The starting design is a 76-residue minibinder modelled against a type II toxin-antitoxin system HicB family antitoxin from Haemophilus parahaemolyticus. All structures and binding effects described here are computed estimates, and none has been tested experimentally.

Target sequence: MIFTVGVETPDNEDTAYGMIVPALCQLNYGCFSAADEVKDLLPMVTEAIEGNLEIMAEENFDITSIVDKGYAHYKNDPEYANFDSWLLVDIDITPYLKESHKIEISVPDYLLQRIDRRINAMGNVYQDRSRFFATAAHRELYAHSNKEM

Starting binder: MRKSFPEAVQEALAELLPEYRIELFELGSESYALIARNPDGEVLLRASLPASMRTGVFPPREYERILDYFRRRLRA

This is the structural model for those sequences.
Amino acid sequence: MIFTVGVETPDNEDTAYGMIVPALCQLNYGCFSAADEVKDLLPMVTEAIEGNLEIMAEENFDITSIVDKGYAHYKNDPEYANFDSWLLVDIDITPYLKESHKIEISVPDYLLQRIDRRINAMGNVYQDRSRFFATAAHRELYAHSNKEM
Amino acid sequence: MRKSFPEAVQEALAELLPEYRIELFELGSESYALIARNPDGEVLLRASLPASMRTGVFPPREYERILDYFRRRLRA
Repeated sequence: MIFTVGVETPDNEDTAYGMIVPALCQLNYGCFSAADEVKDLLPMVTEAIEGNLEIMAEENFDITSIVDKGYAHYKNDPEYANFDSWLLVDIDITPYLKESHKIEISVPDYLLQRIDRRINAMGNVYQDRSRFFATAAHRELYAHSNKEM
Repeated sequence: MRKSFPEAVQEALAELLPEYRIELFELGSESYALIARNPDGEVLLRASLPASMRTGVFPPREYERILDYFRRRLRA
């Protein structure tokens, strides 16, 4: 998938380059990056985009629904007037597409019975055990999202 | 020592938007995610941003763009 990236050249050599990804910022998955040098622009923004794609995949966002309006659209938009250069970045989205993998896990029988009762009681939330575990894993991952050390 | 760029943005957003919980977590070696939650714990907005710059000097307009991005989308 091609992402258009706006680049703002710094006013002096002590300030970093700024970058924005409008296709993601138009969603609730904003994407901002920076780099100290021109050689770092691509690796820095690539990590930022792929980080957003990872979050989107974890949250079951349809990544194929992302719309990049093209550099001609963004370069003429007054909102992006301070971006003096534009990159087209091709990201392989295949790793972030929703693919299910079958895994085998051991769960204590008493816990599995409680899970099955919850699934039955909340069928509009959990369609099966697989959905229950995926939802629980997402919640657990977010429970530690503000850990700072 | 100085706050990192993500920490400075998080702190500023927490002050500007006290009704939201502004959380920061690592995405990679050079990137962080900012997350805004409502009081019920629902994630309303996410953004990726750079971890830090070698000199510690942030792109000034990018800082303001990130603040404005959160303000506009959460207060819209």

The binder's third strand pairs with an exposed target strand, with Arg46 and Ser48 making backbone hydrogen bonds along the target's Asn28 to Phe32. On one side, binder residues 27 to 31 meet the target helix bearing Met44, Glu47 and Ile55. On the other, the binder's second helix covers the target's Phe32. Each variant is compared with the parent sequence, the best design up to that point. Replacements always refer to the binder.

The first variant combines A47V and F58K. Ala47 rests on the target's Gly30 and Phe32, while Phe58 grazes its Thr15. Binding is predicted to deteriorate. Val47 keeps the same partners and Lys58 reaches the target's Glu13 to Ala16 loop, but the binder shifts and loses backbone hydrogen bonds to target Glu47, which may outweigh the gains.

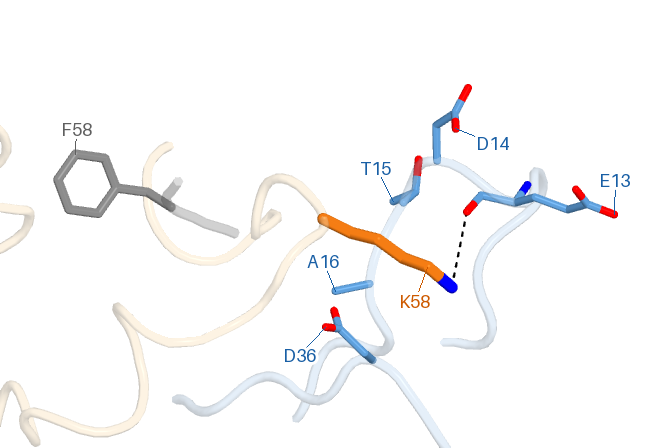
F58K near target Glu13 to Ala16 and Asp36, with the old binder laid onto the new pose, the old side chain gray, the new one orange and target residues blue. Here and below, any dashes link polar atoms that lie close in one sampled model; only those that persist from model to model count as bonds in the text.

S29H, E30Q and S31I alter three residues that hydrogen-bond to the target's Glu47. In this variant, the binder's modelled hold is essentially unchanged. His29 bonds to target Glu54, Ile31 lies against Glu47 and Ala48, and Gln30 has no steady partner. The original bonds appear replaceable.

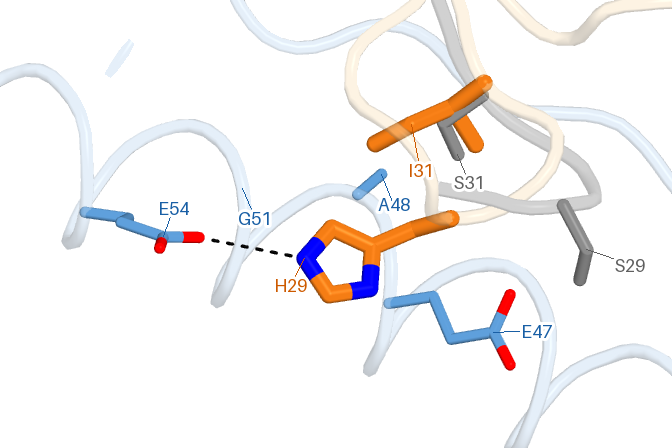
S31I and S29H with target Glu47, Ala48, Gly51 and Glu54.

L27A and Y69N shrink two side chains. Leu27 touches the target's Gly51 and Ile55, while Tyr69 covers its Cys25, Gly30 and Phe32 and bonds to nearby backbone. With these replacements, predicted affinity falls sharply. Ala27 only brushes target Glu47, Asn69 retains just Phe32, and the binder shifts, losing strand pairing at target Asn28. Either lost side chain may have steadied the pose.

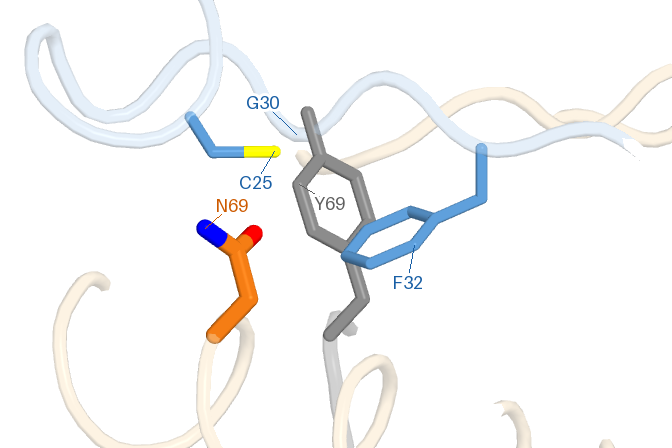
Y69N with target Cys25, Gly30 and Phe32, the old binder laid onto the new pose.

Next come E30M and R46H. Glu30 contacts the target's Met44 and Glu47, and Arg46 lies on its Tyr29 and forms a salt bridge with its Glu59. Computed binding remains comparable. Met30 keeps both partners, and His46 preserves the strand pairing while hydrogen-bonding to Glu59, so the salt bridge itself seems optional.

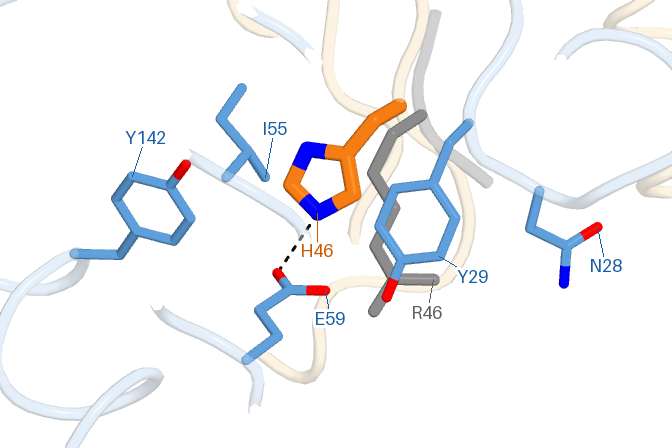
R46H with target Asn28, Tyr29, Ile55 and Glu59.

S29R, P50A and S52K follow. Ser29 bonds to the target's Glu47, Pro50 sits against its Ser33 and Ala34, and Ser52 has no steady partner. The predicted hold is much stronger, and this variant becomes the parent sequence. Ala50 pairs its backbone with target Phe32 and Ala34 and nestles against Met44, Glu47 and Ala48. Lys52 continues the pairing to Ala34 and Asp36 and forms a salt bridge with Asp40, while Arg29 makes no lasting contact. Proline lacks the amide hydrogen needed for strand pairing, so removing it plausibly lets the shared sheet lengthen, although no replacement is tested alone.

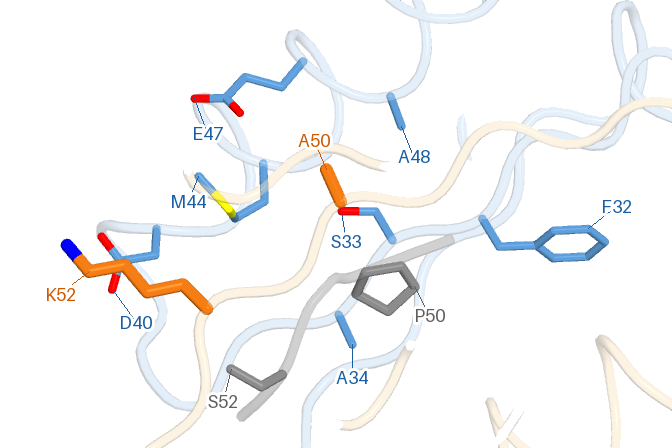
P50A and S52K with target Phe32 to Ala34, Asp40, Met44, Glu47 and Ala48.

R46I, R54Q and Y69P remove, respectively, salt bridges to the target's Glu59 and Asp36 and the ring over its Cys25, Gly30 and Phe32. Affinity is expected to decrease greatly. Ile46 and Gln54 keep their backbone bonds, but Pro69 loses steady contact. Proline may also distort the binder's helix, though the lost charges could contribute too.

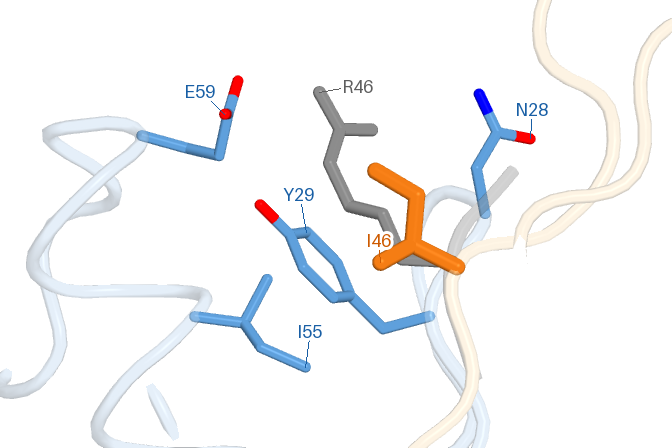
R46I with target Asn28, Tyr29, Ile55 and Glu59.

In L49S with P59Y, the outgoing leucine touches the target's Phe32 and the proline skims its Ala16 and Ala34. Predicted binding stays comparable. Ser49 bonds to the Phe32 backbone, and Tyr59 spreads over target Asp14 to Ala16 and bonds to Asp36. Binder Met53 gives up its contacts with Ala35 and Asp36, perhaps cancelling any gain.

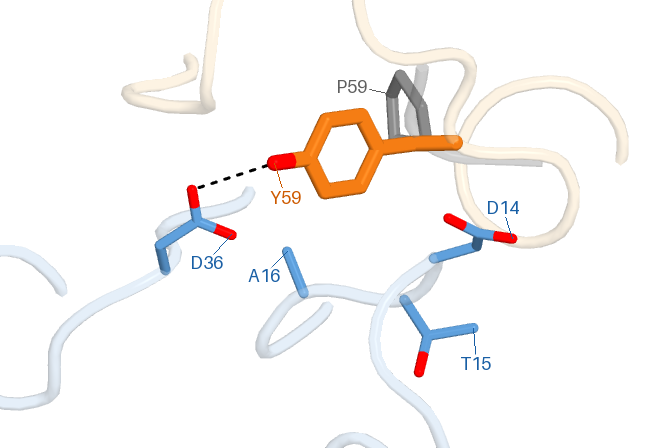
P59Y with target Asp14 to Ala16 and Asp36, the old binder laid onto the new pose.

R54L and F58K replace an arginine bonded to the target's Asp36 and a phenylalanine just reaching its Asp14. The modelled hold is weaker. Leu54 hardly meets Asp36, Lys58 adds nothing, and binder Met53 slips off target Ala34 and Ala35. The lost salt bridge is a plausible cause, but F58K also appeared in an earlier setback.

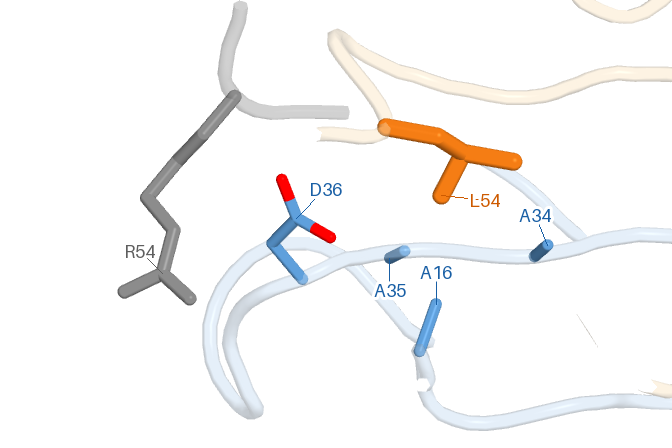
R54L with target Ala16 and Ala34 to Asp36, the old binder laid onto the new pose.

V43P and K52R change a loop residue without steady target contact and the lysine paired with target Asp40. Affinity will probably stay put, the model suggests. Pro43 merely brushes target Glu59, while Arg52 retains the strand pairing, the Met44 contact and the salt bridge. Either long, positive side chain seems to serve.

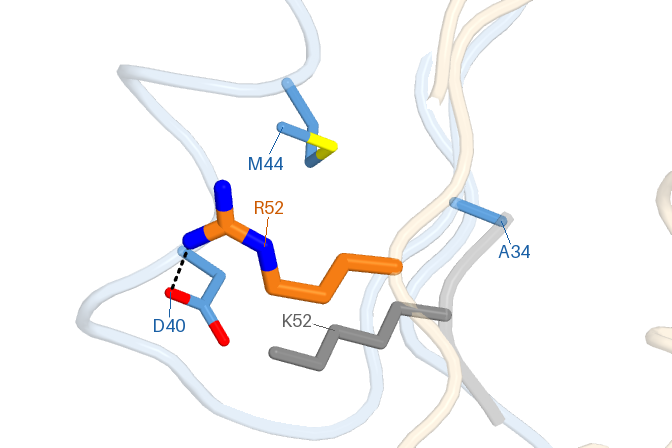
K52R with target Ala34, Asp40 and Met44.

S48W is tried with F58H. Ser48 faces the target's Ala48, Gly51 and Asn52, bonding to the Ala48 backbone, and Phe58 lightly touches its Asp14. Binding is computed to deteriorate. Trp48 keeps the strand pairing and reaches target Ile55 but loses the Ala48 bond, while His58 pairs with the Ala16 backbone. Binder Ala50 loses target Met44, so the large ring may be crowding the helix, or the loss of Phe58 may matter.

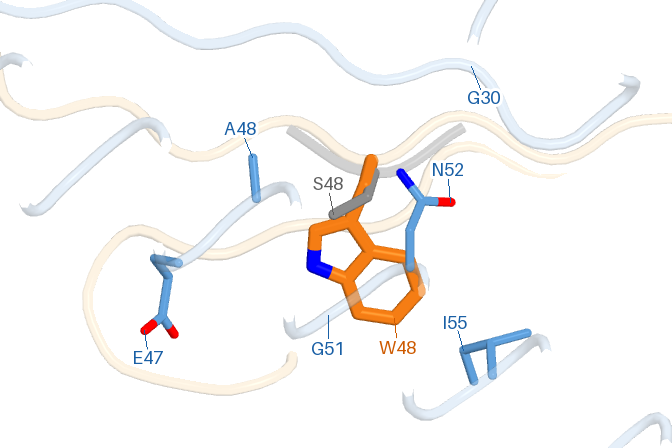
S48W with target Gly30, Glu47, Ala48, Gly51, Asn52 and Ile55.

L45H, K52W and M53R act at both ends of the paired strand. Leu45 touches the target's Asn28, Lys52 binds its backbone and Asp40, and Met53 lies across its Ala16 and Ala34 to Asp36. The predicted hold is far weaker. His45 gains a bond to Asn28, but Trp52 loses the strand pairing and salt bridge, and Arg53 finds no steady partner. This end of the shared sheet apparently comes undone.

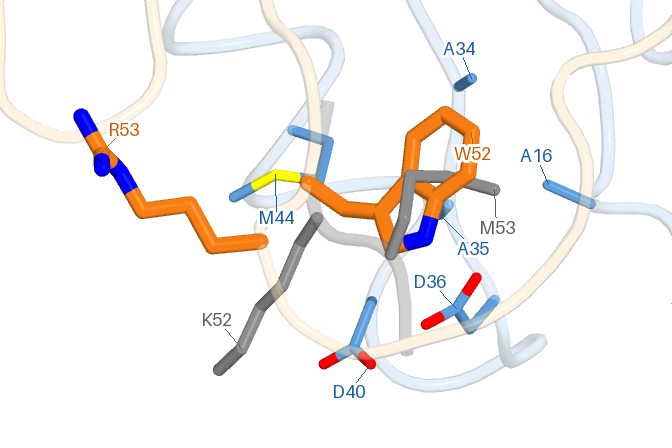
K52W and M53R with target Ala16, Ala34 to Asp36, Asp40 and Met44.

R46K and A51M change the partner of the target's Glu59 and an alanine beside its Ala34. Expected affinity stays about the same. Lys46 keeps the backbone bonds and salt bridge, and Met51 still touches only Ala34, so its extra length seems to buy little.

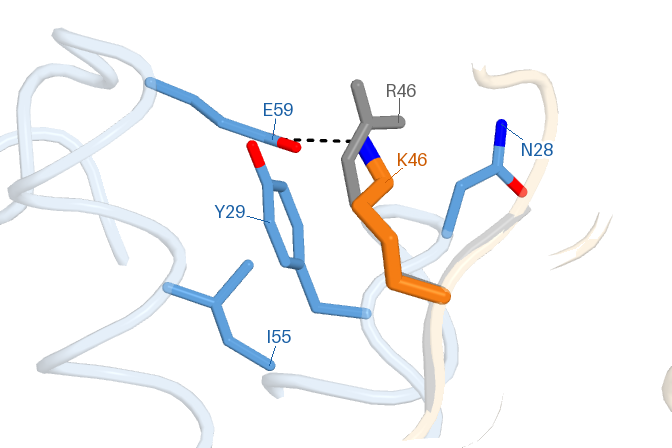
R46K with target Asn28, Tyr29, Ile55 and Glu59.

A50K comes with V57I. Ala50 is tucked against the target's Met44, Glu47 and Ala48, and Val57 touches its Asp36. Predicted binding deteriorates markedly. Lys50 keeps the strand pairing and even adds a salt bridge to Glu47, while Ile57 moves to target Asp14 to Ala16. However, binder Leu27, Glu30 and Ser48 all lose contacts with the target helix, suggesting that lysine may be too large for this spot.

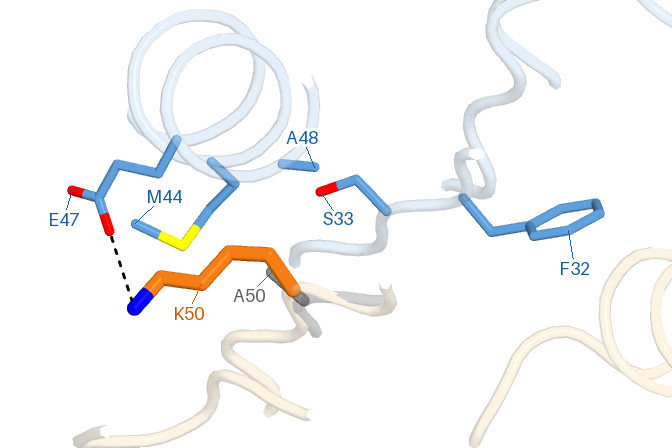
A50K with target Phe32, Ser33, Met44, Glu47 and Ala48, the old binder laid onto the new pose.

L27F, E30Q and L49M replace residues touching the target's Gly51, Met44 and Phe32, respectively. The computed hold is much weaker. Met49 stays on Phe32, but Phe27 turns to target Tyr142, Gln30 disengages, and binder Ser48 and Ala50 lose contacts with the target helix. E30Q was tolerated in another combination, which casts some suspicion on the other two replacements.

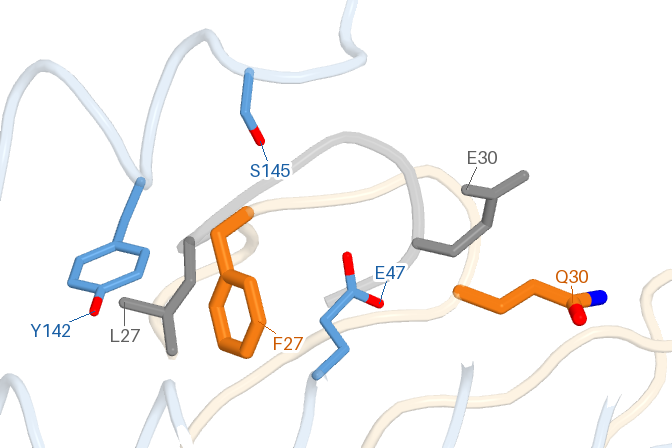
L27F and E30Q with target Glu47, Tyr142 and Ser145, the old binder laid onto the new pose.

P60L and R71V both lie in the binder's second helix, where Pro60 touches the target's Thr15 and Arg71 has no steady target contact. Affinity is predicted to increase, and this variant becomes the parent sequence. Leu60 only grazes Thr15 and Val71 stays clear of the target, so their own contacts do not explain the gain. It may be indirect, since binder Phe58 gains a backbone bond to Thr15 and Glu62 now meets target Ser33.

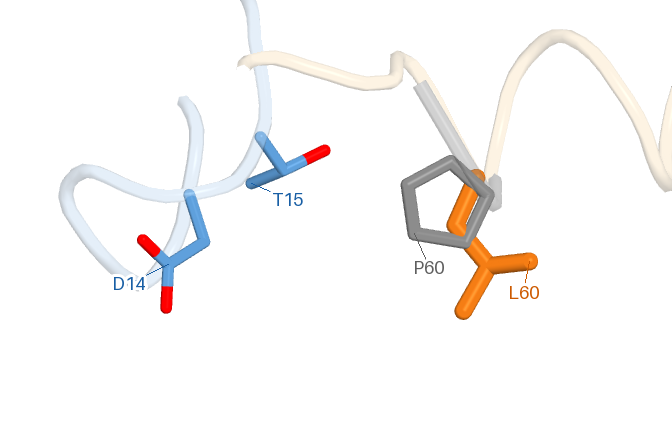
P60L with target Asp14 and Thr15.

G28T, E30Y and S48L all lie near the target helix. Gly28 has no steady partner, Glu30 touches target Met44, and Ser48 faces Ala48, Gly51 and Asn52. Modelled binding remains comparable. Thr28 bonds to target Glu47, Tyr30 keeps Met44, and Leu48 retains the strand pairing and helix packing without the bond to Ala48. Position 48 evidently can accept a mid-sized hydrophobic residue.

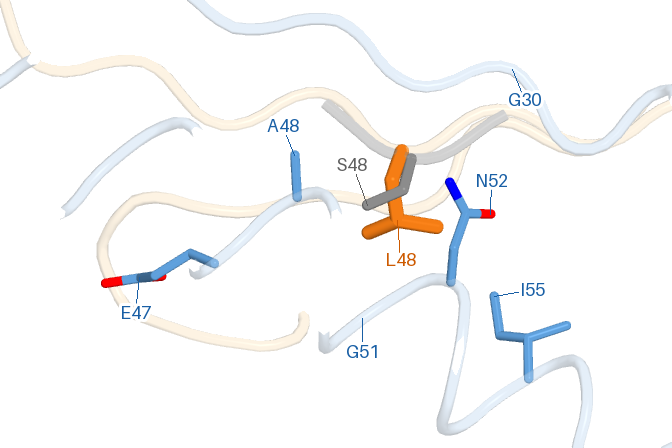
S48L with target Gly30, Glu47, Ala48, Gly51, Asn52 and Ile55.

L44V and A47V change a leucine without steady target contact and the alanine on target Gly30 and Phe32. The predicted hold is essentially unchanged. Val44 brushes target Asn28 and Val47 keeps both partners. This tolerance hints that F58K drove the first variant's decline, though the parent sequence differs.

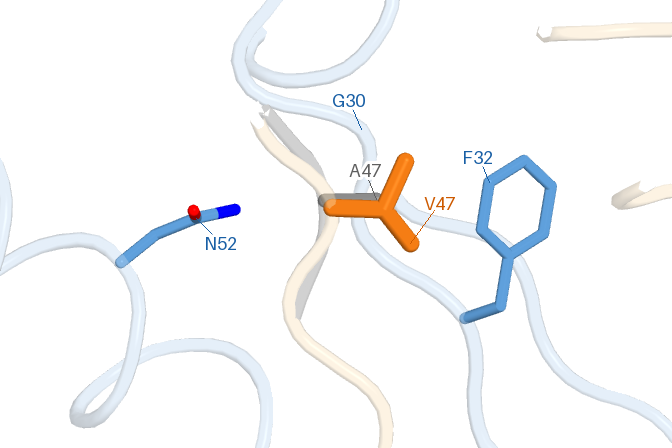
A47V with target Gly30, Phe32 and Asn52.

The best design overall carries S29R, P50A, S52K, P60L and R71V. It is predicted to bind far better than the start, with a confidently modelled interface.

Final binder: MRKSFPEAVQEALAELLPEYRIELFELGRESYALIARNPDGEVLLRASLAAKMRTGVFPLREYERILDYFVRRLRA

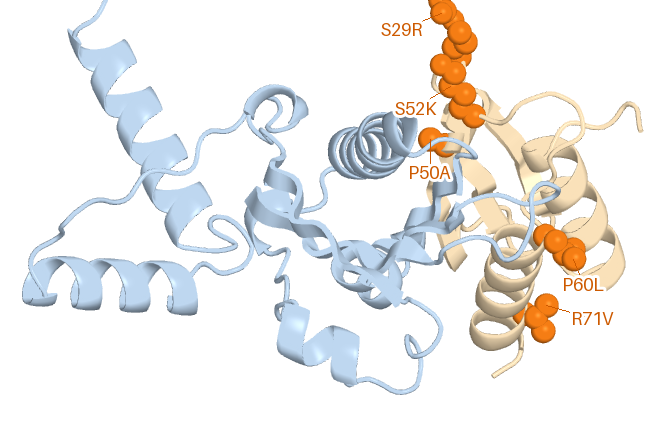
The final complex, with the target pale blue, the binder pale orange and side chains that differ from the start as orange spheres.

The predictions favor a binder whose residues 46 to 52 pair with the target's backbone from Asn28 to Asp36. Along that strand, they favor a small residue other than proline at 50, lysine or arginine at 52 to meet target Asp40, and serine or leucine at 48. Position 46 accepts arginine, lysine or histidine, each able to bond to target Glu59.

Around the strand, the best models keep binder Tyr69 over target Cys25, Gly30 and Phe32, Met53 on the alanine-rich patch, Arg54 at Asp36, and both Leu27 and Phe58. They also include Leu60 and Val71, for unclear reasons, while positions 29 to 31 are fairly permissive. The changes to avoid are bulky residues at 48 or 50, loss of the positive charge at 52, and removal of the ring at 69. These lessons are inferred from combined replacements, and they suggest that an added contact is seldom worth loosening the shared sheet or its fit against the target helix.